# Minibinder variants against a MORN repeat variant from Conexibacter

Target sequence: MSAIEFHDDHGRLHRDDGPARILPSGRQEWWRHGQLHREDGPAIVHANGSVKWYRNGRRHRVGAPACVYVNGTEKWYENGLRHRLDGPAATYPDGRRSWFVDGVEVRAPQRPRR

Starting minibinder: NLRKAKALERLVNLPHLSPAERRAILRVMKRYGFISEEEFEALLKEGSEEAVKRKMREILREQIRKERERRAQ

Computed backbone of the complex, before any changes:
């Protein structure tokens, strides 16, 4: 079983209106001129339902997690670096949380009490 | 914008910022347009936690002023 692939005029993975690579497993990938890229949704849709946002070959999403896993794990990325200012940049189904700023793990910022 | 500045302030106010934390904060300040490249280099060279916290207070004051001016128009 072969992947379905679309390419630009230079042989790079590319498609304007849909996934540029579809694997037999059902995994779908959006590419723009050889880079994972999608502005209106995840650039990788895994067969198991996990999704990942990319822009210009790097994990990236502002205001929401760039990686969302079926087990409930969420990871926030901007320009390829784990990053979030207003909450944890990684959350896990067991309740663990991690804070990252521009790829550097930091301690949880203090939140105002209610 | 003011919302981004307030979110960054919470991080800056952590006690005993490490050198790595300070550098990451400064990179974000520059990326969001709160400080110039010259200011970024100067703050890196000084390397003090207090300088970063002082700059954050200046950034907040400026963002509050800009927001008041926008609303007055």
């Amino acid at each position: 079983m072969s992947a379905i692939e679309f390419h630009d005029d230079h042989g790079r993975l590319h498609r304007d209106d849909g996934p540029a690579r579809i694997l037999p497993s059902g995994r779908q990938e959006w590419w723009r001129h050889g880079q994972l890229h999608r502005e209106d949704g995840p650039a990788i849709v895994h067969a198991n339902g996990s999704v990942k946002w990319y822009r210009n070959g790097r994990r990236h999403r502002v205001g929401a997690p760039a990686c969302v896993y079926v087990n409930g794990t969420e990871k926030w990325y901007e320009n390829g670096l784990r990053h979030r200012l207003d909450g944890p940049a990684a959350t896990y189904p067991d309740g663990r949380r991690s804070w990252f700023v521009d790829g550097v793990e930091v301690r949880a910022p203090q939140r105002p009490r209610r | 914008n003011l919302r981004k500045a307030k979110a960054l302030e919470r991080l800056v106010n952590l006690p005993h910022l490490s050198p790595a934390e300070r550098r990451a904060i400064l990179r974000v300040m520059k990326r969001y347009g709160f400080i110039s490249e010259e200011e970024f280099e100067a703050l890196l060279k000084e390397g003090s936690e207090e300088a970063v916290k002082r700059k954050m207070r200046e950034i907040l004051r400026e963002q509050i002023r800009k927001e008041r001016e926008r609303r007055a128009q």

Every structure and every effect on binding described here is computed, not measured.

## 1. Arg31 on helix 2

The reference, meaning the best design so far, is at first the starting minibinder. This variant puts lysine in place of its Arg31, which forms salt bridges with target Glu78 and Asp102.

Predicted binding is unchanged, and the reference stays. Lysine keeps both bridges, so either positive side chain seems to suit this acidic patch.

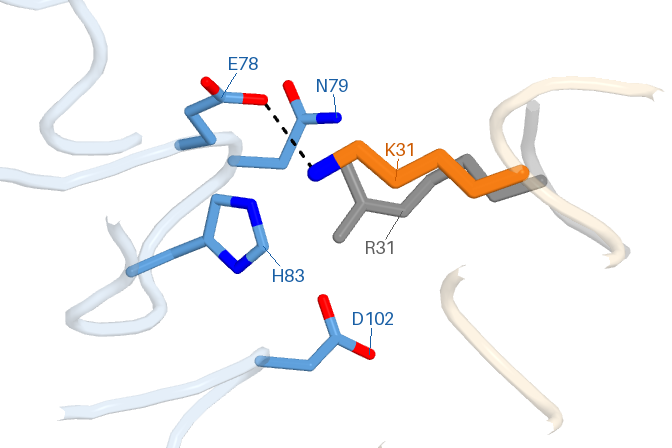
Lysine in place of Arg31 near target Glu78 and Asp102, with the old side chain gray, the new one orange and target residues blue. Here and below, any dashes link polar atoms that lie close in one sampled model; the text goes by what most predictions agree on, which may be fewer bonds.

## 2. Ala20 on helix 2

Methionine goes in place of Ala20, which only grazes target Val104.

The swap leaves predicted binding essentially unchanged and is not kept. Methionine does rest against Val104, but this peripheral contact apparently adds little.

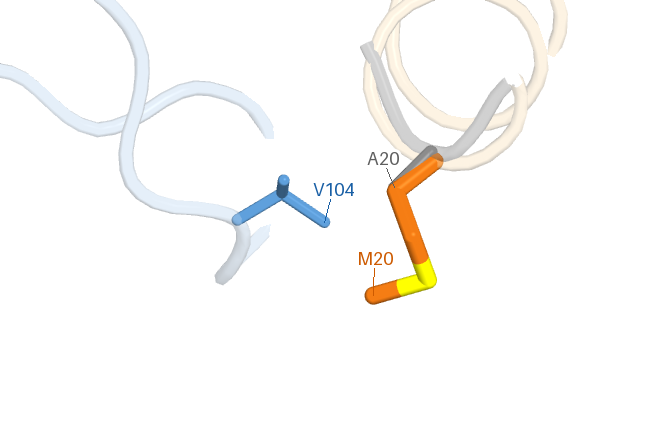
Methionine in place of Ala20, with target Val104.

## 3. Glu21 on helix 2

Here arginine stands in place of Glu21, the salt-bridge partner of target Arg107.

Predicted binding is sharply reduced, and no reliable complex emerges. The charge reversal probably turns an attraction to Arg107 into a repulsion.

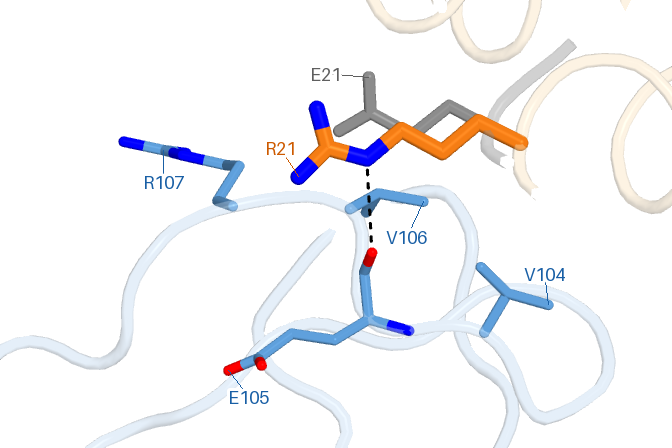
Arginine in place of Glu21, with target Val104 through Arg107.

## 4. Leu17 in the loop

This variant has aspartate in place of Leu17, which lies between helices 1 and 2 and just brushes target Arg107.

The result is reduced predicted binding. Aspartate gains a salt bridge with Arg107, but the binder shifts: its Ala7 and Leu8 leave target Leu85 as Arg10 and Leu11 move onto it, and Leu11 loses target Val101. Leucine may help shape the loop, and the new charge pair seems not to repay the disturbed packing.

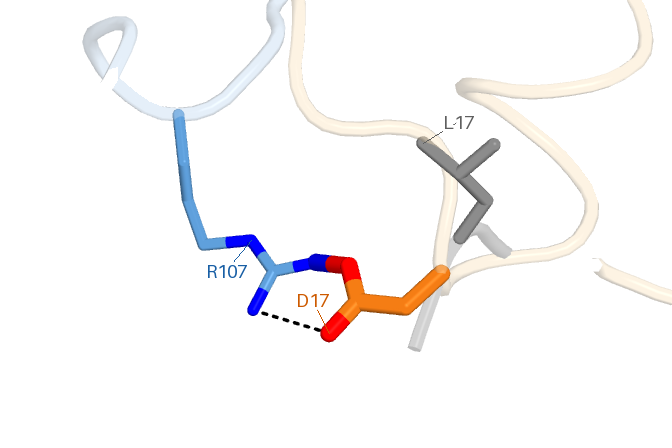
Aspartate in place of Leu17, with target Arg107.

## 5. Arg27 and Val28 on helix 2

Two swaps come together, methionine in place of Arg27 and isoleucine in place of Val28. The arginine pairs with target Asp102, and the valine sits against target His83 and Asp102.

Together they greatly reduce predicted binding, and the binder cannot be placed with confidence. The lost charge pair or crowding by isoleucine could be responsible; this variant cannot separate them.

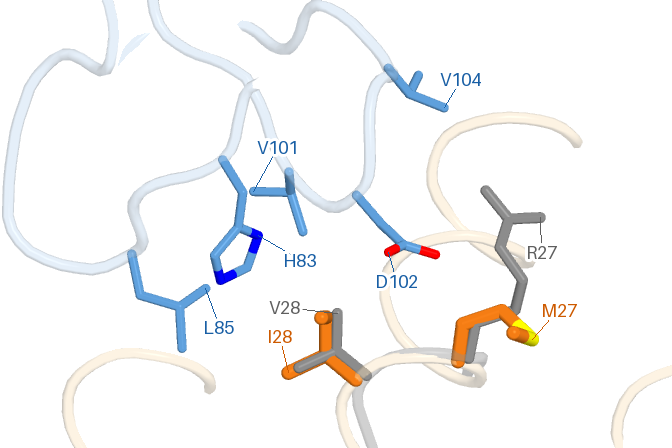
Methionine in place of Arg27 and isoleucine in place of Val28, with target His83, Val101 and Asp102.

## 6. Leu8 on helix 1

Threonine is tried in place of Leu8, which leans on target Leu85.

Predicted binding is much reduced, with no dependable binding mode. Shorter, more polar and less comfortable in a helix, threonine is likely a poor substitute in this leucine-to-leucine contact.

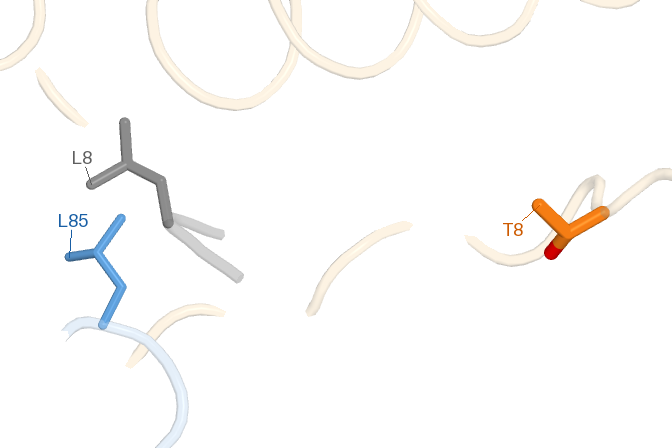
Threonine in place of Leu8, laid onto the reference pose beside target Leu85.

## 7. Glu21 and Arg31 on helix 2

This variant combines methionine in place of Glu21 with lysine in place of Arg31. The glutamate pairs with target Arg107, the arginine with target Glu78 and Asp102.

A large reduction in predicted binding follows. Met21 turns to target Val106, Lys31 retains only Glu78, and binder Leu14 loses Arg107. Since lysine alone was tolerated, the missing Glu21 salt bridge is the likelier cause.

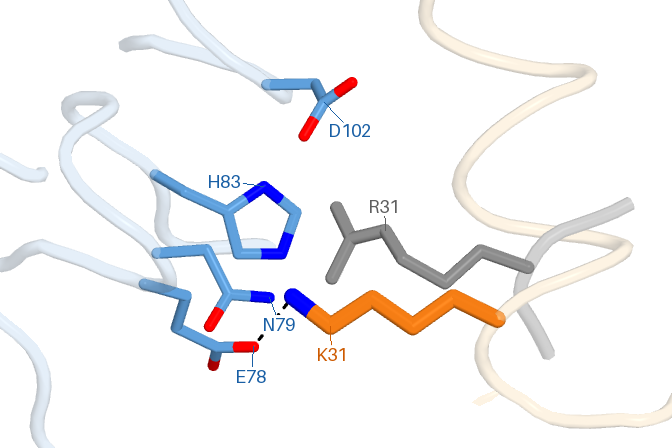
Lysine in place of Arg31, with target Glu78, His83 and Asp102.

## 8. Leu14 in the loop

The swap is glutamine in place of Leu14, which lies against target Arg107.

Predicted binding is about the same, so the reference stands. Glutamine preserves the packing and adds a hydrogen bond to Arg107, while binder Arg27 engages target Asp102 more fully. The new bonds may do little more than replace ones made with water.

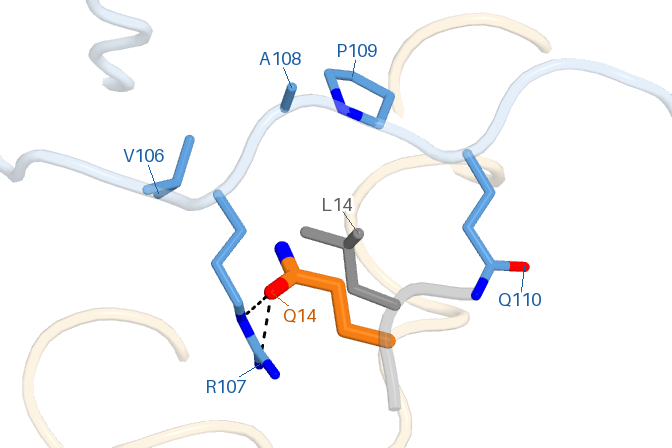
Glutamine in place of Leu14, with target Val106 through Gln110.

## 9. Leu8 and Arg10 on helix 1

Tyrosine in place of Leu8 is paired with glutamine in place of Arg10. The old residues touch target Leu85 and Pro112, respectively.

This pair strongly reduces predicted binding. Tyr8 still meets Leu85 and Gln10 contacts target Pro109, but the backbone of binder Pro15 loses its hydrogen bond to target Arg107. The bulkier ring may unsettle the fit, though neither swap can be singled out.

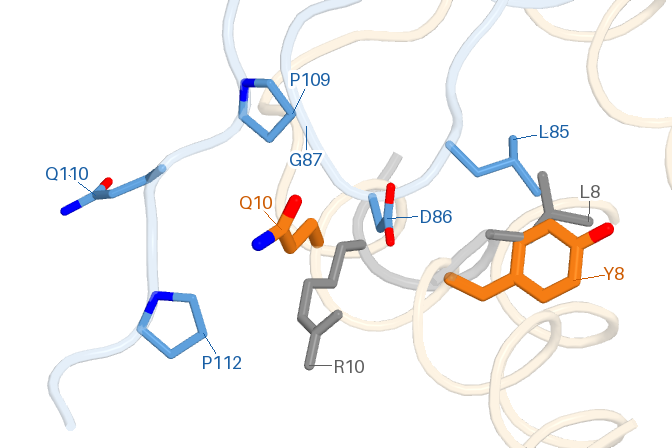
Tyrosine in place of Leu8 and glutamine in place of Arg10, with target Leu85, Pro109 and Pro112.

## 10. Tyr32 on helix 2

Phenylalanine goes in place of Tyr32, which hydrogen-bonds to target His83 and packs against target Leu85.

Predicted binding is reduced. The ring stays on Leu85, but the His83 bond disappears with the hydroxyl, and binder Arg31 loses target Glu78. The hydroxyl probably helps position this end of the helix.

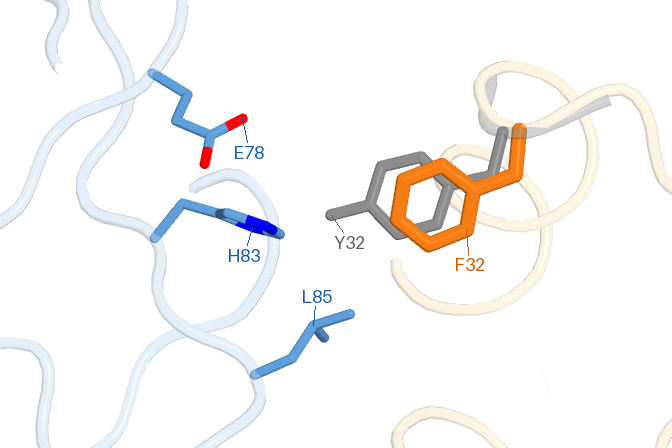
Phenylalanine in place of Tyr32, with target Glu78, His83 and Leu85.

## 11. Glu21 on helix 2

Now aspartate sits in place of Glu21, the residue paired with target Arg107.

For this variant predicted binding is heavily reduced, and the complex is too uncertain to interpret. The charge is conserved but the side chain is a methylene shorter. Taken with the arginine and methionine variants, this suggests the position needs both a negative charge and glutamate's reach.

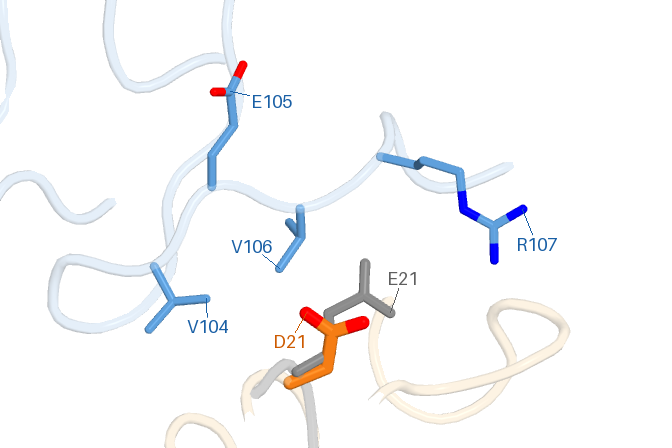
Aspartate in place of Glu21, with target Val104 through Arg107.

## 12. Val28 on helix 2

This variant carries arginine in place of Val28, which nestles against target His83 and Asp102.

Predicted binding comes out reduced. Arg28 forms salt bridges with target Glu78 and Asp102 and a hydrogen bond to His83, but binder Arg31 loses Glu78 and Tyr32 loses His83. The long side chain seems mostly to take partners from its neighbors.

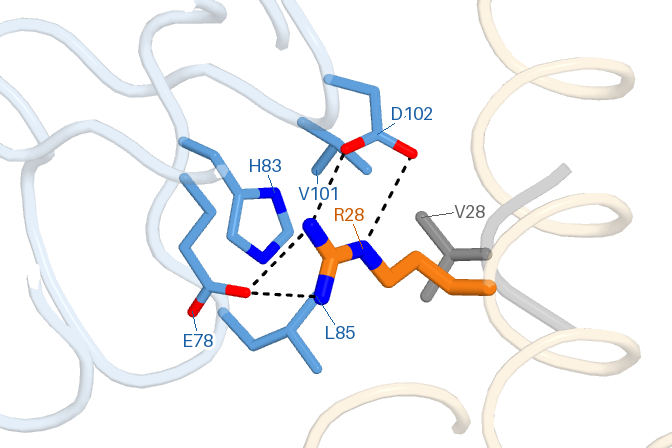
Arginine in place of Val28, with target Glu78, His83 and Asp102.

## 13. Ala24 and Arg31 on helix 2

Glutamate in place of Ala24 comes with alanine in place of Arg31. Ala24 fits against target Val101 and Val104, while Arg31 reaches target Glu78 and Asp102.

Predicted binding is severely reduced, and no convincing arrangement is found. Either pressing a carboxylate against the valines or removing the salt bridges could account for it.

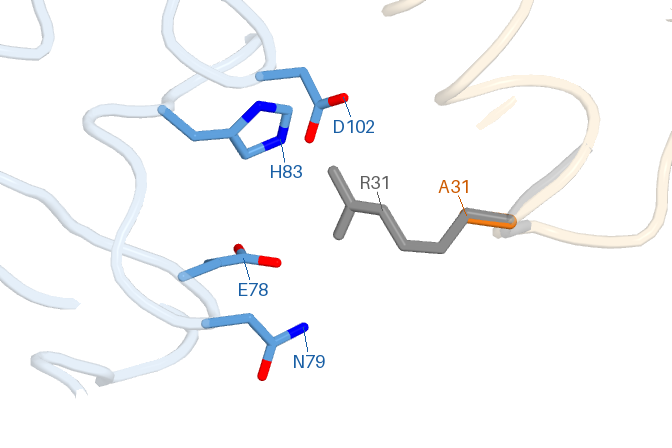
Alanine in place of Arg31, laid onto the reference pose near target Glu78 and Asp102.

## 14. Leu17 in the loop

Phenylalanine stands in place of Leu17, which makes only glancing contact with target Arg107.

The swap reduces predicted binding. The ring also only skims Arg107, while binder Leu14 and Pro15 both lose their hold on that residue. As with aspartate, the cost appears elsewhere, consistent with leucine supporting the loop's shape.

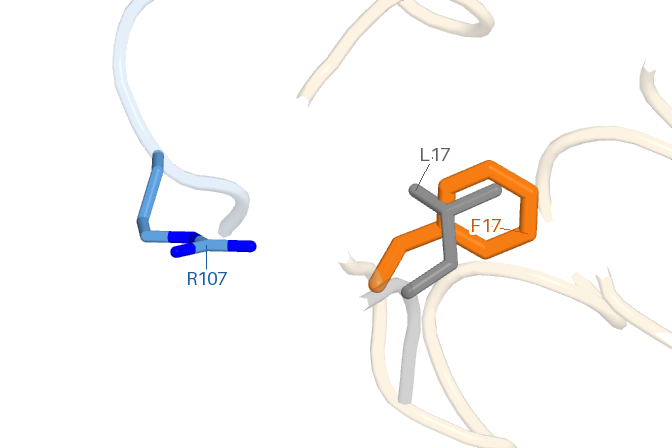
Phenylalanine in place of Leu17, with target Arg107.

## 15. Pro15 in the loop

Aspartate is put in place of Pro15, whose backbone hydrogen-bonds to target Arg107.

With predicted binding effectively unchanged, the swap is left behind. The backbone bond persists and no salt bridge forms, so the side chain appears to matter little.

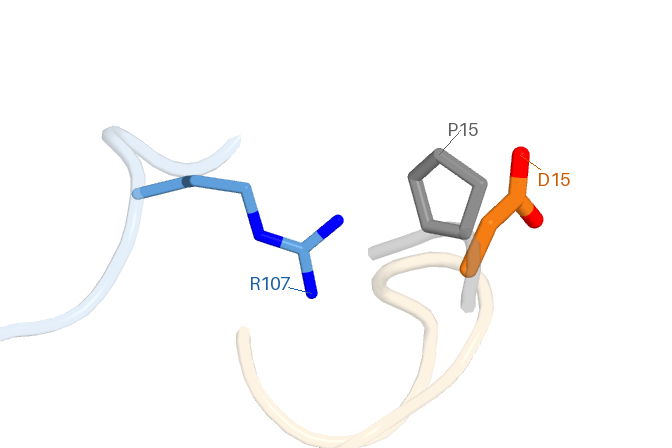
Aspartate in place of Pro15, with target Arg107.

## 16. Arg10 on helix 1

This variant has glycine in place of Arg10, which rests on target Pro112.

Predicted binding is improved, and the variant becomes the reference. Gly10 gives up Pro112 and makes a backbone-to-backbone hydrogen bond with target Gln110. Glycine usually costs helix stability, but here removing the side chain plausibly lets the two main chains approach.

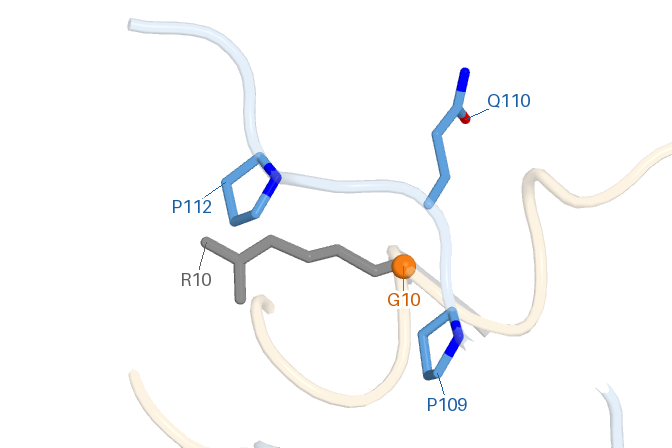
Glycine in place of Arg10, with target Pro109, Gln110 and Pro112.

## 17. Ala24 and Arg31 on helix 2

On the Gly10 reference, serine goes in place of Ala24 and asparagine in place of Arg31. Ala24 contacts target Val101 and Val104; Arg31 now hydrogen-bonds to target His83 and pairs with target Asp102.

Predicted binding is reduced by a wide margin, and neither swap is kept. Ser24 trades the valine packing for a hydrogen bond to the Val101 backbone, and Asn31 scarcely reaches Asp102. As in variant 13, polarity at 24 and lost charge at 31 come together, so either may be to blame.

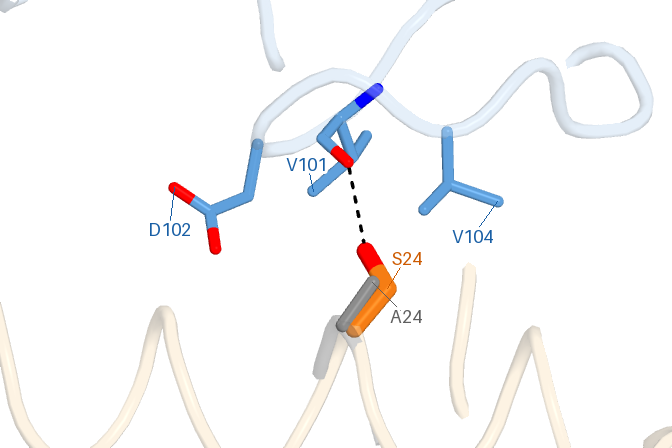
Serine in place of Ala24, with target Val101, Asp102 and Val104.

## 18. Leu11 on helix 1 and Leu14 in the loop

Again on the Gly10 reference, tyrosine in place of Leu11 joins glutamine in place of Leu14. Leu11 touches target Val101 and Val106, and Leu14 touches target Arg107 and Pro109.

Predicted binding is greatly improved, and both swaps are carried forward. Tyr11 packs among target Leu85, Trp99, Val101, Val106 and Pro109, and hydrogen-bonds to the backbone of target Arg84 and Leu85. Gln14 lies along Arg107, bonding to it and to the backbone of target Ala108. Binder Arg27 also gains a bond to the target's Asp102 backbone.

Tyrosine suits such a site, with a ring for the hydrophobic walls and a hydroxyl for the main chain. It probably supplies much of the gain, since glutamine alone made no difference earlier, but it is never tested alone and the swaps may cooperate.

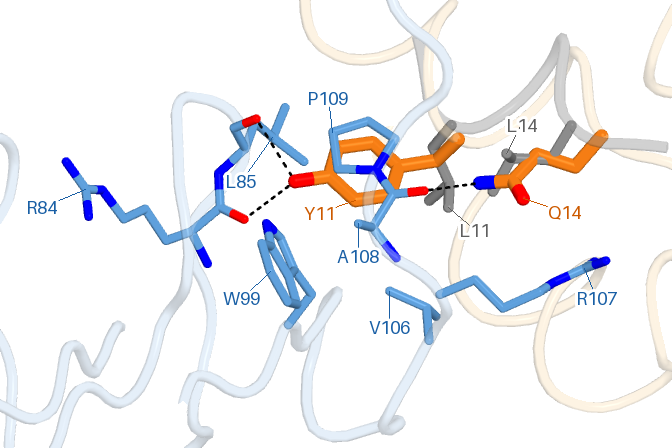
Tyrosine in place of Leu11 and glutamine in place of Leu14, with target Arg84, Leu85, Trp99 and Val106 through Pro109.

## The best design

Variant 18, carrying Gly10, Tyr11 and Gln14, is the best overall. Its interface is confidently modelled, and its predicted binding is much improved over the start.

Final minibinder: NLRKAKALEGYVNQPHLSPAERRAILRVMKRYGFISEEEFEALLKEGSEEAVKRKMREILREQIRKERERRAQ

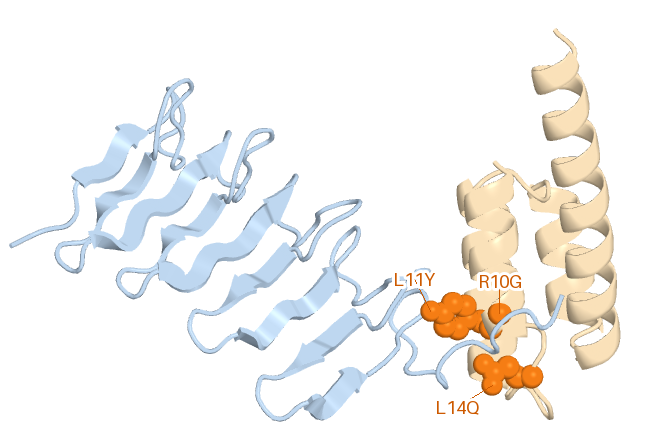
The final complex, with the target pale blue, the binder pale orange and the side chains that differ from the start as orange spheres.

## What this target wants

The predictions favor a binder that fills the hydrophobic site among the target's loops and pairs with the charges around it. On helix 1, that means tyrosine at 11 reaching toward target Trp99, leucine at 8 against target Leu85, and glycine at 10 beside the target's Gln110 backbone. Target Arg107 is best met by glutamate at binder position 21, supported by glutamine at 14 and the backbone at 15, with leucine retained at 17.

On helix 2, they favor tyrosine at 32 for target His83 and Leu85, and a compact valine at 28. Alanine at 24 against the target's valines and positive side chains at 27 and 31 near target Asp102 also look worth keeping, though that evidence comes from paired swaps.

The predictions argue against shortening, neutralizing or reversing binder Glu21, putting threonine at 8, or removing the Tyr32 hydroxyl. They also disfavor new salt bridges that displace existing contacts, as aspartate at 17 and arginine at 28 do.